Side-chain variation in a helical minibinder against bacterial GMP synthase

The starting design is a 93-residue minibinder whose three helices meet a loop-rich surface of bacterial glutamine-hydrolyzing GMP synthase. All structures and outcomes described here come from computation, and none has been measured.

Target sequence: MSGSAGSPGPILVLNSVIWDPEYDPCDPLWDVGGWFRKVFEGSGAILEIRQTQTDLPASLDGYSALVLTGSPAGAYDPDPWIEELKDTVREAADRQLPTLGVCFGSQLIAQALGGKVEINPNGWEIGNCEVELTPEGVQDPLFHGYSHSICVMESHQDYISSLPRDAVLLATNSHTQIQAFGIGNYLRAIQFHPEMGPEHLQFILPPRRERILRCIGLDINDLLPNLYPTPGSGNIFQNFYNNFVAH

Starting binder sequence: SRRLRRRVDRQVRYIERYLKRHPNLSPEDRSYPDREAEQLHGLLEMLEVLEAKIELLEEEGIDEDDPSDEETRRKIAEAEARAYAEVRERRRQ

Predicted complex (target, then binder):
């Protein structure tokens, strides 16, 4: 084995989260990049974390993979940074660069590559949910070591309503039909949050209490105490690195 | 640093365009946040933080465009943390 001491280049993590000032930057959970460092811990991955909106790199040269985080933004929004991010995804696809999108990131990938993203008519999916792997998902390297049903953390208002033409559905559930998809051997997208546990939603949701109550009638004070850990869900990131990036 | 100043310029234009697309939002009105309002207020804070970070790095003579060693990277991270603290302190007035 060769290369830079035989290791792949860094993974570019594009953090698309911009926190409202009500969120406390002294809380360790404010650092979204830290969530990804944690789930890649022990893998050998080296992460370069950049803020999507203001710090996109000029090219994908030198990166071994692309990872897109969640965001409260809509993938269908006409904002210049969203259009630039779609172009980055298309560059990654043209290069067949290993790519993983999470939540907003999965939706952004779908939108960039010919799918469609909409506000979910079934409302928000929040908290502990289950997703079921399709037959293709059961065989997929992203889900190596998982059973056909996975308990995950969810937090999304939008959904992928139609897949890109070449995509294969990998996971589904009754609330949101498209929970994960893949294109070729290099691109994967997941709606759920394997990088989150209960503590993340306990950080994220309280500043949004009024909006959540207004929009869907859910009192997060009833939800938050009932959240439970999803041990092993973060292994999806280890599978991504081991099976798509490092070989 | 040149890279940080470019980020500031992009952030200013982004905020201007965002306000045009969302004419009912106000930088000062926080009465009923929705995701567009959360986004605006986050963008405004990030602009202030970028500006403060530039000042802190320039005072110490640190060039963020060439973070070639661990000490320089550590000082850049400290400048960002200090910038957030200063911006939040100004808002408490």
């Amino acid at each position: 084995m060769s290369g830079s001491a035989g290791s792949p280049g860094p993974i570019l993590v594009l953090n698309s989260v911009i926190w409202d000032p009500e969120y406390d930057p002294c809380d360790p959970l404010w650092d979204v990049g830290g969530w990804f460092r944690k789930v890649f811990e022990g893998s050998g991955a080296i992460l370069e974390i950049r803020q999507t909106q203001t710090d996109l790199p000029a090219s994908l040269d030198g990166y071994s993979a692309l990872v897109l985080t969640g965001s409260p933004a809509g993938a269908y929004d006409p904002d210049p940074w969203i259009e630039e991010l779609k172009d980055t995804v298309r560059e990654a696809a043209d290069r067949q660069l290993p790519t993983l999108g999470v939540c907003f990131g999965s939706q952004l990938i779908a939108q960039a590559l010919g799918g469609k993203v909409e506000i979910n008519p079934n409302g928000w999916e929040i908290g502990n949910c289950e997703v079921e792997l399709t037959p293709e998902g059961v065989q997929d390297p992203l889900f190596h070591g998982y059973s056909h049903s996975i308990c995950v953390m969810e937090s999304h208002q939008d959904y992928i309503s139609s897949l890109p033409r070449d995509a294969v559905l990998l996971a589904t559930n009754s609330h949101t039909q498209i929970q994960a998809f893949g294109i070729g051997n290099y691109l994967r997208a997941i709606q759920f949050h394997p990088e989150m546990g209960p503590e993340h939603l306990q950080f994220i949701l309280p500043p949004r209490r009024e909006r959540i109550l207004r929009c869907i009638g859910l009192d997060i004070n009833d939800l938050l105490p009932n959240l439970y850990p999803t041990p092993g869900s973060g292994n999806i990131f280890q599978n991504f690195y081991n099976n798509f990036v490092a070989h | 640093s040149r890279r940080l100043r470019r980020r500031v310029d992009r952030q200013v234009r982004y905020i201007e365009r965002y306000l045009k697309r969302h004419p009912n939002l106000s930088p000062e009105d926080r009465s009923y946040p929705d995701r567009e309002a959360e986004q605006l207020h986050g963008l405004l804070e990030m602009l202030e933080v970028l500006e403060a970070k530039i000042e802190l790095l320039e005072e110490e003579g640190i060039d963020e465009d060439d973070p070639s060693d661990e000490e320089t990277r550590r000082k850049i991270a400290e400048a960002e943390a200090r910038a957030y603290a200063e911006v939040r302190e100004r808002r408490r007035q």

The binder's first helix runs from target Thr54 and Asp55 to target Pro78, Asp79, Trp81 and Glu84, meeting the acidic groups with arginines. The second helix crosses the target loop from Ile18 to Pro21 and forms salt bridges with target Asp158, Arg208 and Arg211. The third rests against target Pro21, Pro25 and Trp30. Each candidate below alters the best binder available at that point, called the incumbent, which is initially the starting design.

1. H41L/E45G changes two second-helix residues, His41 and Glu45, both of which lie against target Pro21. The candidate scores below the starting design, which remains the incumbent. It cannot be placed reliably on the target, so its contacts are unknown. Losing the fit around Pro21 is a possible cause, but the effects of the two changes cannot be separated.

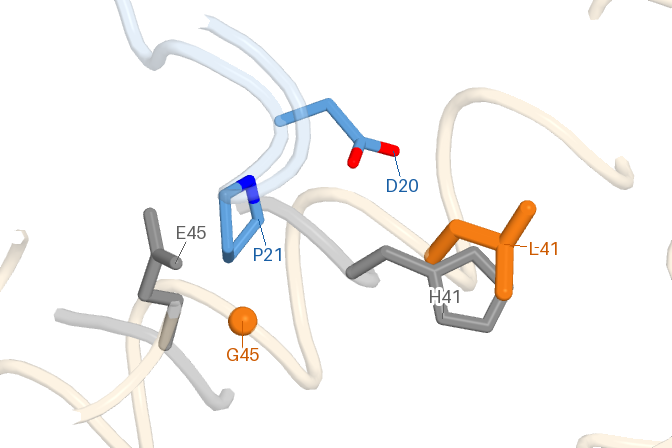
H41L/E45G beside target Asp20 and Pro21, with old side chains in gray, new ones in orange and target residues in blue. Dashes in these pictures mark polar contacts in a single prediction; the description keeps to bonds found in a majority of the models.

2. Y14L replaces a first-helix tyrosine that contacts target Gln53, Asp79 and Trp81 and hydrogen bonds to the latter two. Predicted affinity falls, and the change is set aside. No dependable binding geometry emerges. Leucine cannot make the tyrosine's hydrogen bonds, which may matter when the rest of the starting sequence is left as it is.

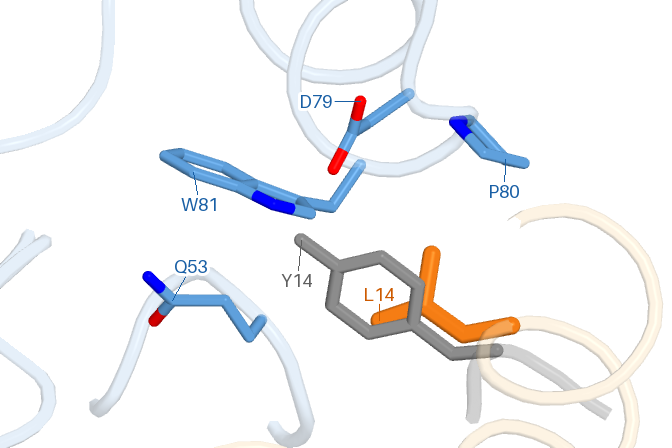
Y14L among target Gln53, Asp79, Pro80 and Trp81.

3. G42D puts an aspartate where Gly42 of the second helix grazes the target loop from Ile18 to Pro21. The change is predicted to impair binding, so glycine stays. The arrangement of the complex becomes uncertain. Plausibly there is little room for a side chain here, and a carboxylate would also come near that of target Asp20.

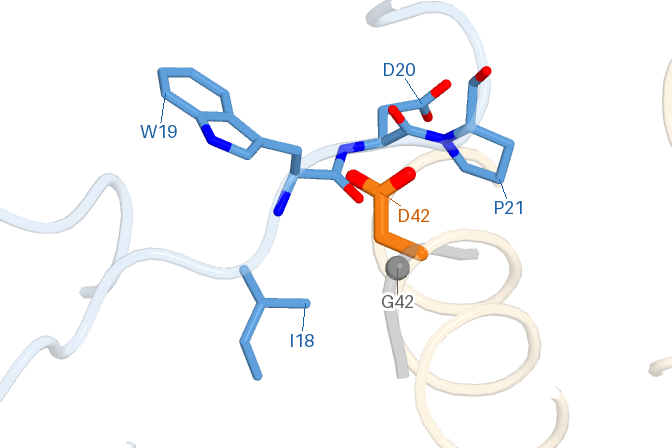
G42D, overlaid on the incumbent's pose, with target Ile18, Trp19, Asp20 and Pro21.

4. R35L substitutes leucine for a second-helix arginine that hydrogen bonds to target Tyr76 and pairs with target Asp158. Predicted binding is reduced, and the incumbent stands. The model offers no trustworthy placement for this candidate. Leucine has neither the charge nor the side-chain hydrogen-bond donors of arginine, so it probably leaves this polar site without a partner.

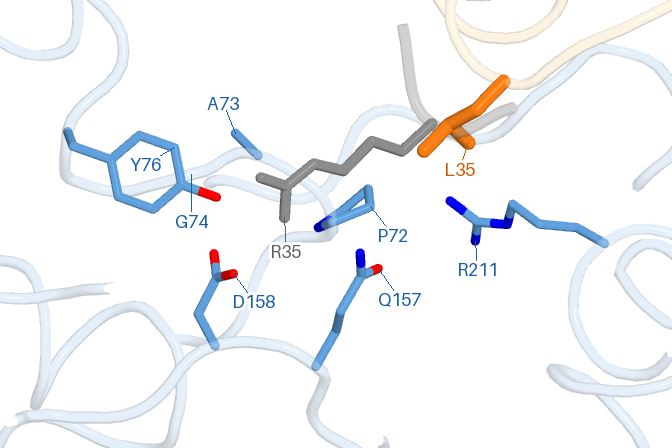
R35L, superposed on the incumbent's pose, near target Tyr76, Gln157 and Asp158.

5. Y14L/E45G combines two of the earlier changes, replacing the tyrosine that meets target Gln53, Asp79 and Trp81 and the glutamate that meets target Pro21. Predicted affinity rises, and this candidate becomes the incumbent. Leu14 lies against Gln53 and Trp81 without the former hydrogen bonds, while Gly45 only skims Pro21. Elsewhere, binder Arg10 gains a hydrogen bond to the backbone of target Gln53, and binder Tyr32 now touches and hydrogen bonds to target Asp20. Binder His41, Leu43 and Met46 ease away from target Pro21, Ile18 and Gln51, respectively. Since Y14L alone is unfavorable, E45G makes the difference in the presence of Leu14, perhaps by letting the binder settle differently over the loop. Whether it would help alone is untested.

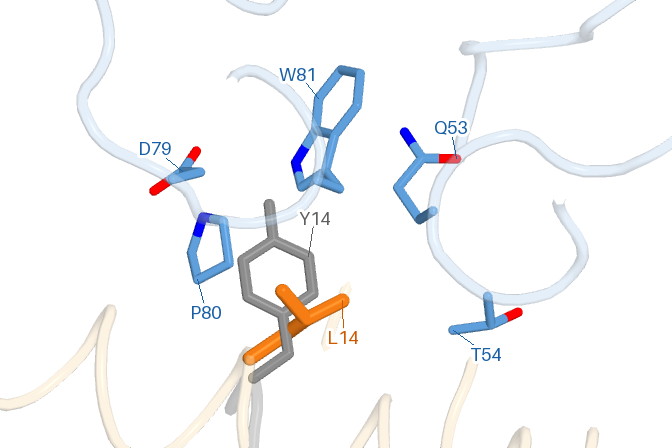
The Y14L change of Y14L/E45G, with target Gln53, Asp79 and Trp81.

6. R7K exchanges one basic residue for another on the first helix, where Arg7 touches target Thr54 and Asp55 and hydrogen bonds to Thr54. This candidate scores below the incumbent and is not kept. Lys7 still reaches both residues, but the hydrogen bond disappears, as does the contact between binder Gln11 and Thr54. In this sequence, the shorter side chain seems to loosen the hold on the threonine.

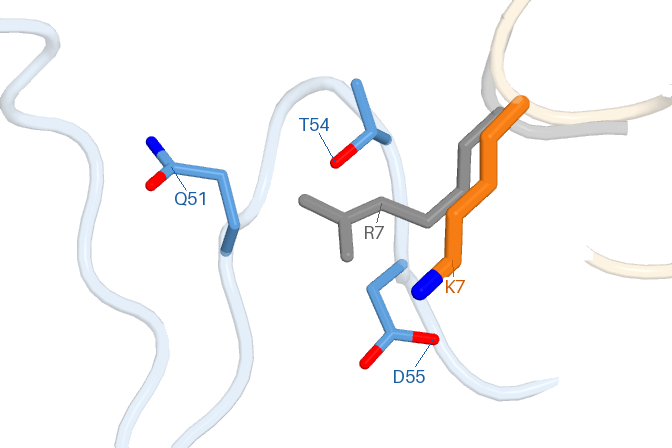
R7K next to target Gln51, Thr54 and Asp55.

7. L14Y/R88K restores tyrosine where Leu14 contacts target Gln53 and Trp81, and shortens third-helix Arg88, which now lies along target Asp24 and Pro25. Predicted affinity falls steeply, and neither change is retained. The candidate has no well-defined position on the target. Tyrosine may fit the resettled helix poorly, or lysine may lack the reach and flat surface of arginine, but the pair does not distinguish these explanations.

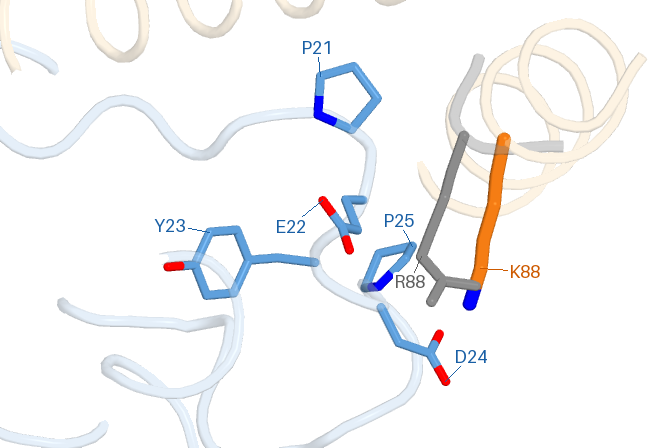
The R88K change of L14Y/R88K, along the target loop from Pro21 to Pro25.

8. Q11L replaces a first-helix glutamine that sits against target Thr54. The change is predicted to boost binding and is carried into a new incumbent. Leu11 keeps the same partner, while binder Tyr32 loses its hydrogen bond to target Asp20. No added contact accounts for the gain, though leucine may suit the threonine's methyl group better and cost less to remove from water than an amide.

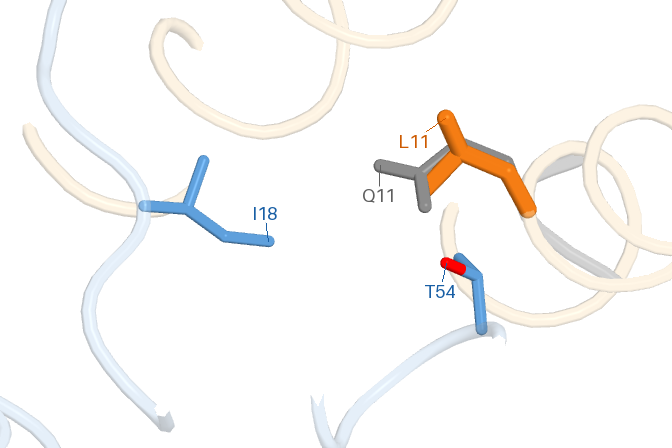
Q11L with target Ile18 and Thr54.

9. E38D removes one methylene from second-helix Glu38, which leans on target Arg208 and forms salt bridges with it and with target Arg211. Predicted binding is greatly reduced, so glutamate is retained. No reliable complex is obtained. Because the charge is the same, the likely cause is reach or geometry, with aspartate unable to engage the arginines from the same point on the helix.

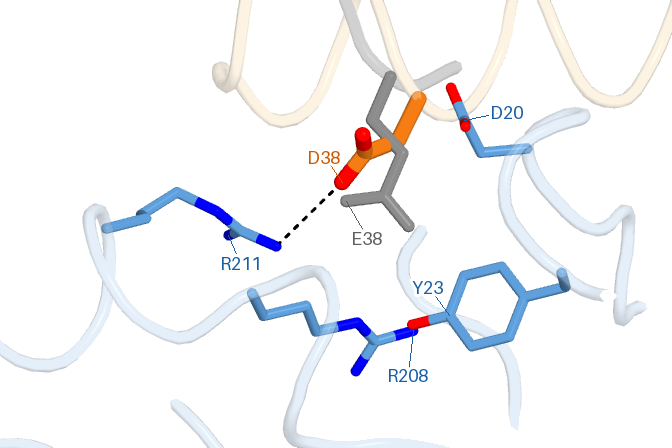
E38D with target Asp20, Tyr23, Arg208 and Arg211.

10. H41E introduces an acid at binder His41, which in the incumbent only brushes target Asp20 and Pro21. The candidate scores far below the incumbent and is discarded. Glu41 finds no lasting partner on the target, and a hydrogen bond from the backbone of binder Pro33 to target Arg214 is lost. Repulsion from the acidic loop around Asp20 is a reasonable inference, since charge can act even where direct contact is slight.

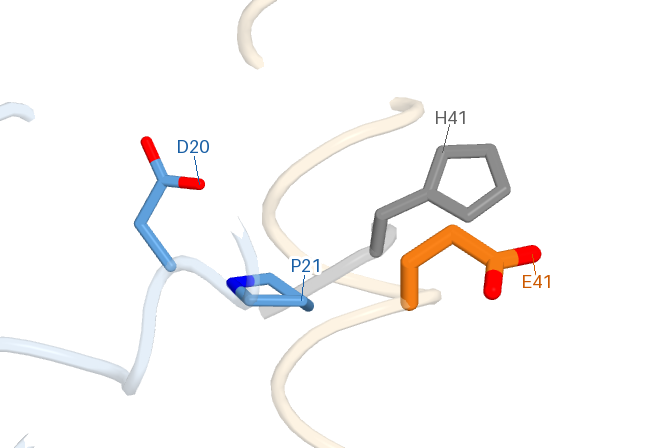
H41E beside target Asp20 and Pro21.

11. L14V/R21K alters two first-helix residues: Leu14, now nestled against target Gln53, Pro80 and Trp81, and Arg21, which contacts target Pro78 and pairs with target Asp79. Together the changes are predicted to diminish binding sharply, leaving the incumbent in place. The binding mode is unresolved. Valine is shorter than leucine and less suited to a helix, and lysine may bridge to Asp79 less well, so either could contribute.

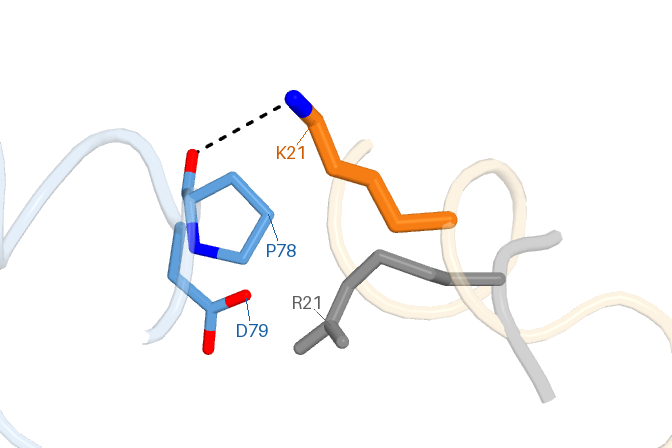
The R21K change of L14V/R21K, with target Pro78 and Asp79.

12. R3A/R7K changes two arginines near the binder's amino terminus. Arg3 forms a salt bridge with target Asp55 while lying close to target Arg50, and Arg7 touches target Thr54 and Asp55, hydrogen bonding to the former. Predicted binding is improved, and both changes pass into the incumbent. Ala3 makes no persistent contact, Lys7 rests on Thr54, and binder Arg35 gains contact with target Gln157. Relief of repulsion from Arg50 may outweigh the lost polar interactions. That would fit the poorer result for R7K alone, but R3A is never tested separately and Leu11 has since been added, so the credit remains with the pair.

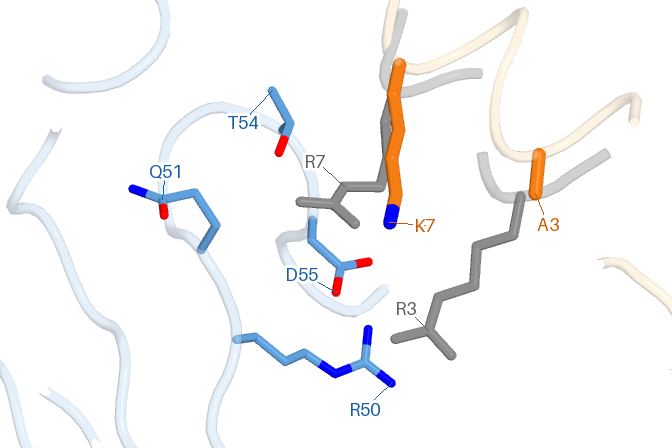
R3A/R7K near target Arg50, Gln51, Thr54 and Asp55.

13. L11P/R35E replaces Leu11, which contacts target Thr54, and reverses the charge of Arg35. On the target, that arginine hydrogen bonds to Tyr76 and the backbone of Pro72 and Ala73, touches Gln157 and pairs with Asp158. Predicted affinity falls by a wide margin, and the candidate is dropped. Its placement is too uncertain to assign contacts. Proline probably disturbs the first helix and glutamate would face a like charge at Asp158, although their shares of the loss are unknown.

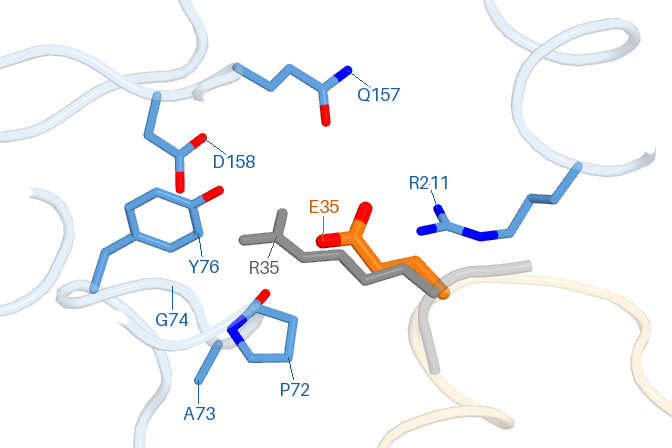
The R35E change of L11P/R35E, with target Pro72, Ala73, Tyr76, Gln157 and Asp158.

14. G42I places a branched hydrophobic side chain at binder Gly42, which lightly touches target Ile18, Trp19 and Asp20. The change is predicted to impair binding severely, and the incumbent keeps its glycine. The binder adopts a different pose, in which Ile42 meets target Trp30 and Gln51. With both an acidic and a nonpolar replacement disfavored, lack of space in the original arrangement is the simplest explanation.

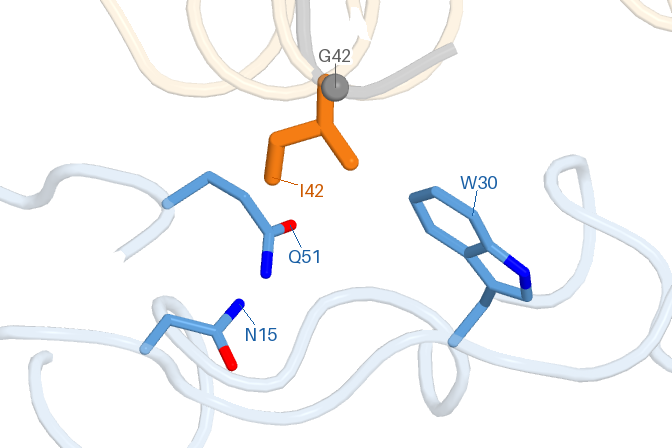
G42I, with the incumbent overlaid on the candidate's pose, near target Asn15, Trp30 and Gln51.

15. R10E/P33A changes first-helix Arg10, which hydrogen bonds to the backbone of target Gln53 and pairs with target Glu84, and loop residue Pro33, whose backbone hydrogen bonds to target Arg214. The candidate scores far below the incumbent and is not adopted. No credible bound structure results. Glu10 would be expected to repel Glu84, and alanine may slacken the binder's loop, but neither effect is isolated.

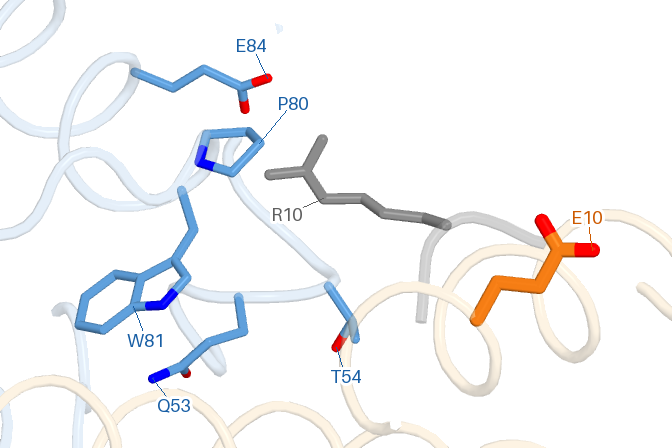
The R10E change of R10E/P33A, overlaid on the incumbent's pose, with target Gln53, Trp81 and Glu84.

The best design overall is candidate 12, which differs from the start by R3A/R7K/Q11L/Y14L/E45G. It scores far above the starting design, and its interface is predicted with confidence.

Final binder sequence: SRALRRKVDRLVRLIERYLKRHPNLSPEDRSYPDREAEQLHGLLGMLEVLEAKIELLEEEGIDEDDPSDEETRRKIAEAEARAYAEVRERRRQ

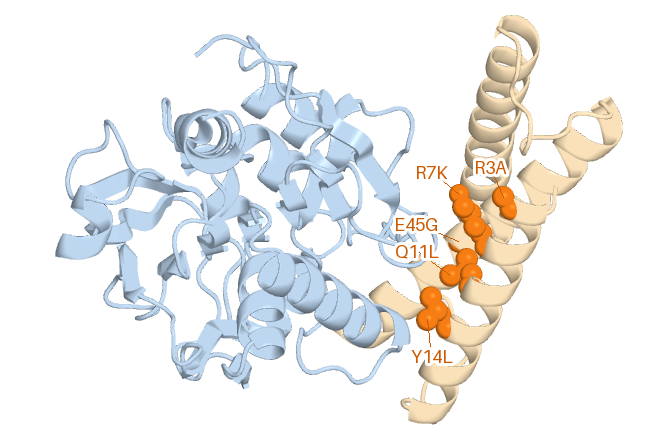
The whole final complex, with the target in pale blue, the binder in pale orange and side chains that differ from the start as orange spheres.

For this target, the predictions favor long, complementary charged side chains on the binder's second helix. Arg35 serves the polar site formed by target Tyr76, Asp158 and nearby backbone groups, and Glu38 reaches target Arg208 and Arg211. Single changes support both choices. Binder Arg10, Arg21 and Arg88 pair with target Glu84, Asp79 and Asp24, respectively, and appear worth keeping along with binder Pro33, although the evidence for these comes only from paired changes.

Among the nonpolar contacts, the predictions favor leucine at binder position 11, against target Thr54, and at position 14, against target Pro80 and Trp81, the latter in company with binder Gly45. Binder Ala3 and Lys7 are likewise favored as a pair. Binder Met46 covers target Ile18 and Gln51, and binder Tyr84 covers target Pro25 and Trp30, though neither position is varied. Where the second helix crosses the target loop around Asp20, the preference is for glycine at position 42 and histidine at position 41. The predictions argue against added bulk or negative charge at that crossing, against shortening or removing the charged side chains at positions 35 and 38, and against assuming that a change will behave in combination as it does alone.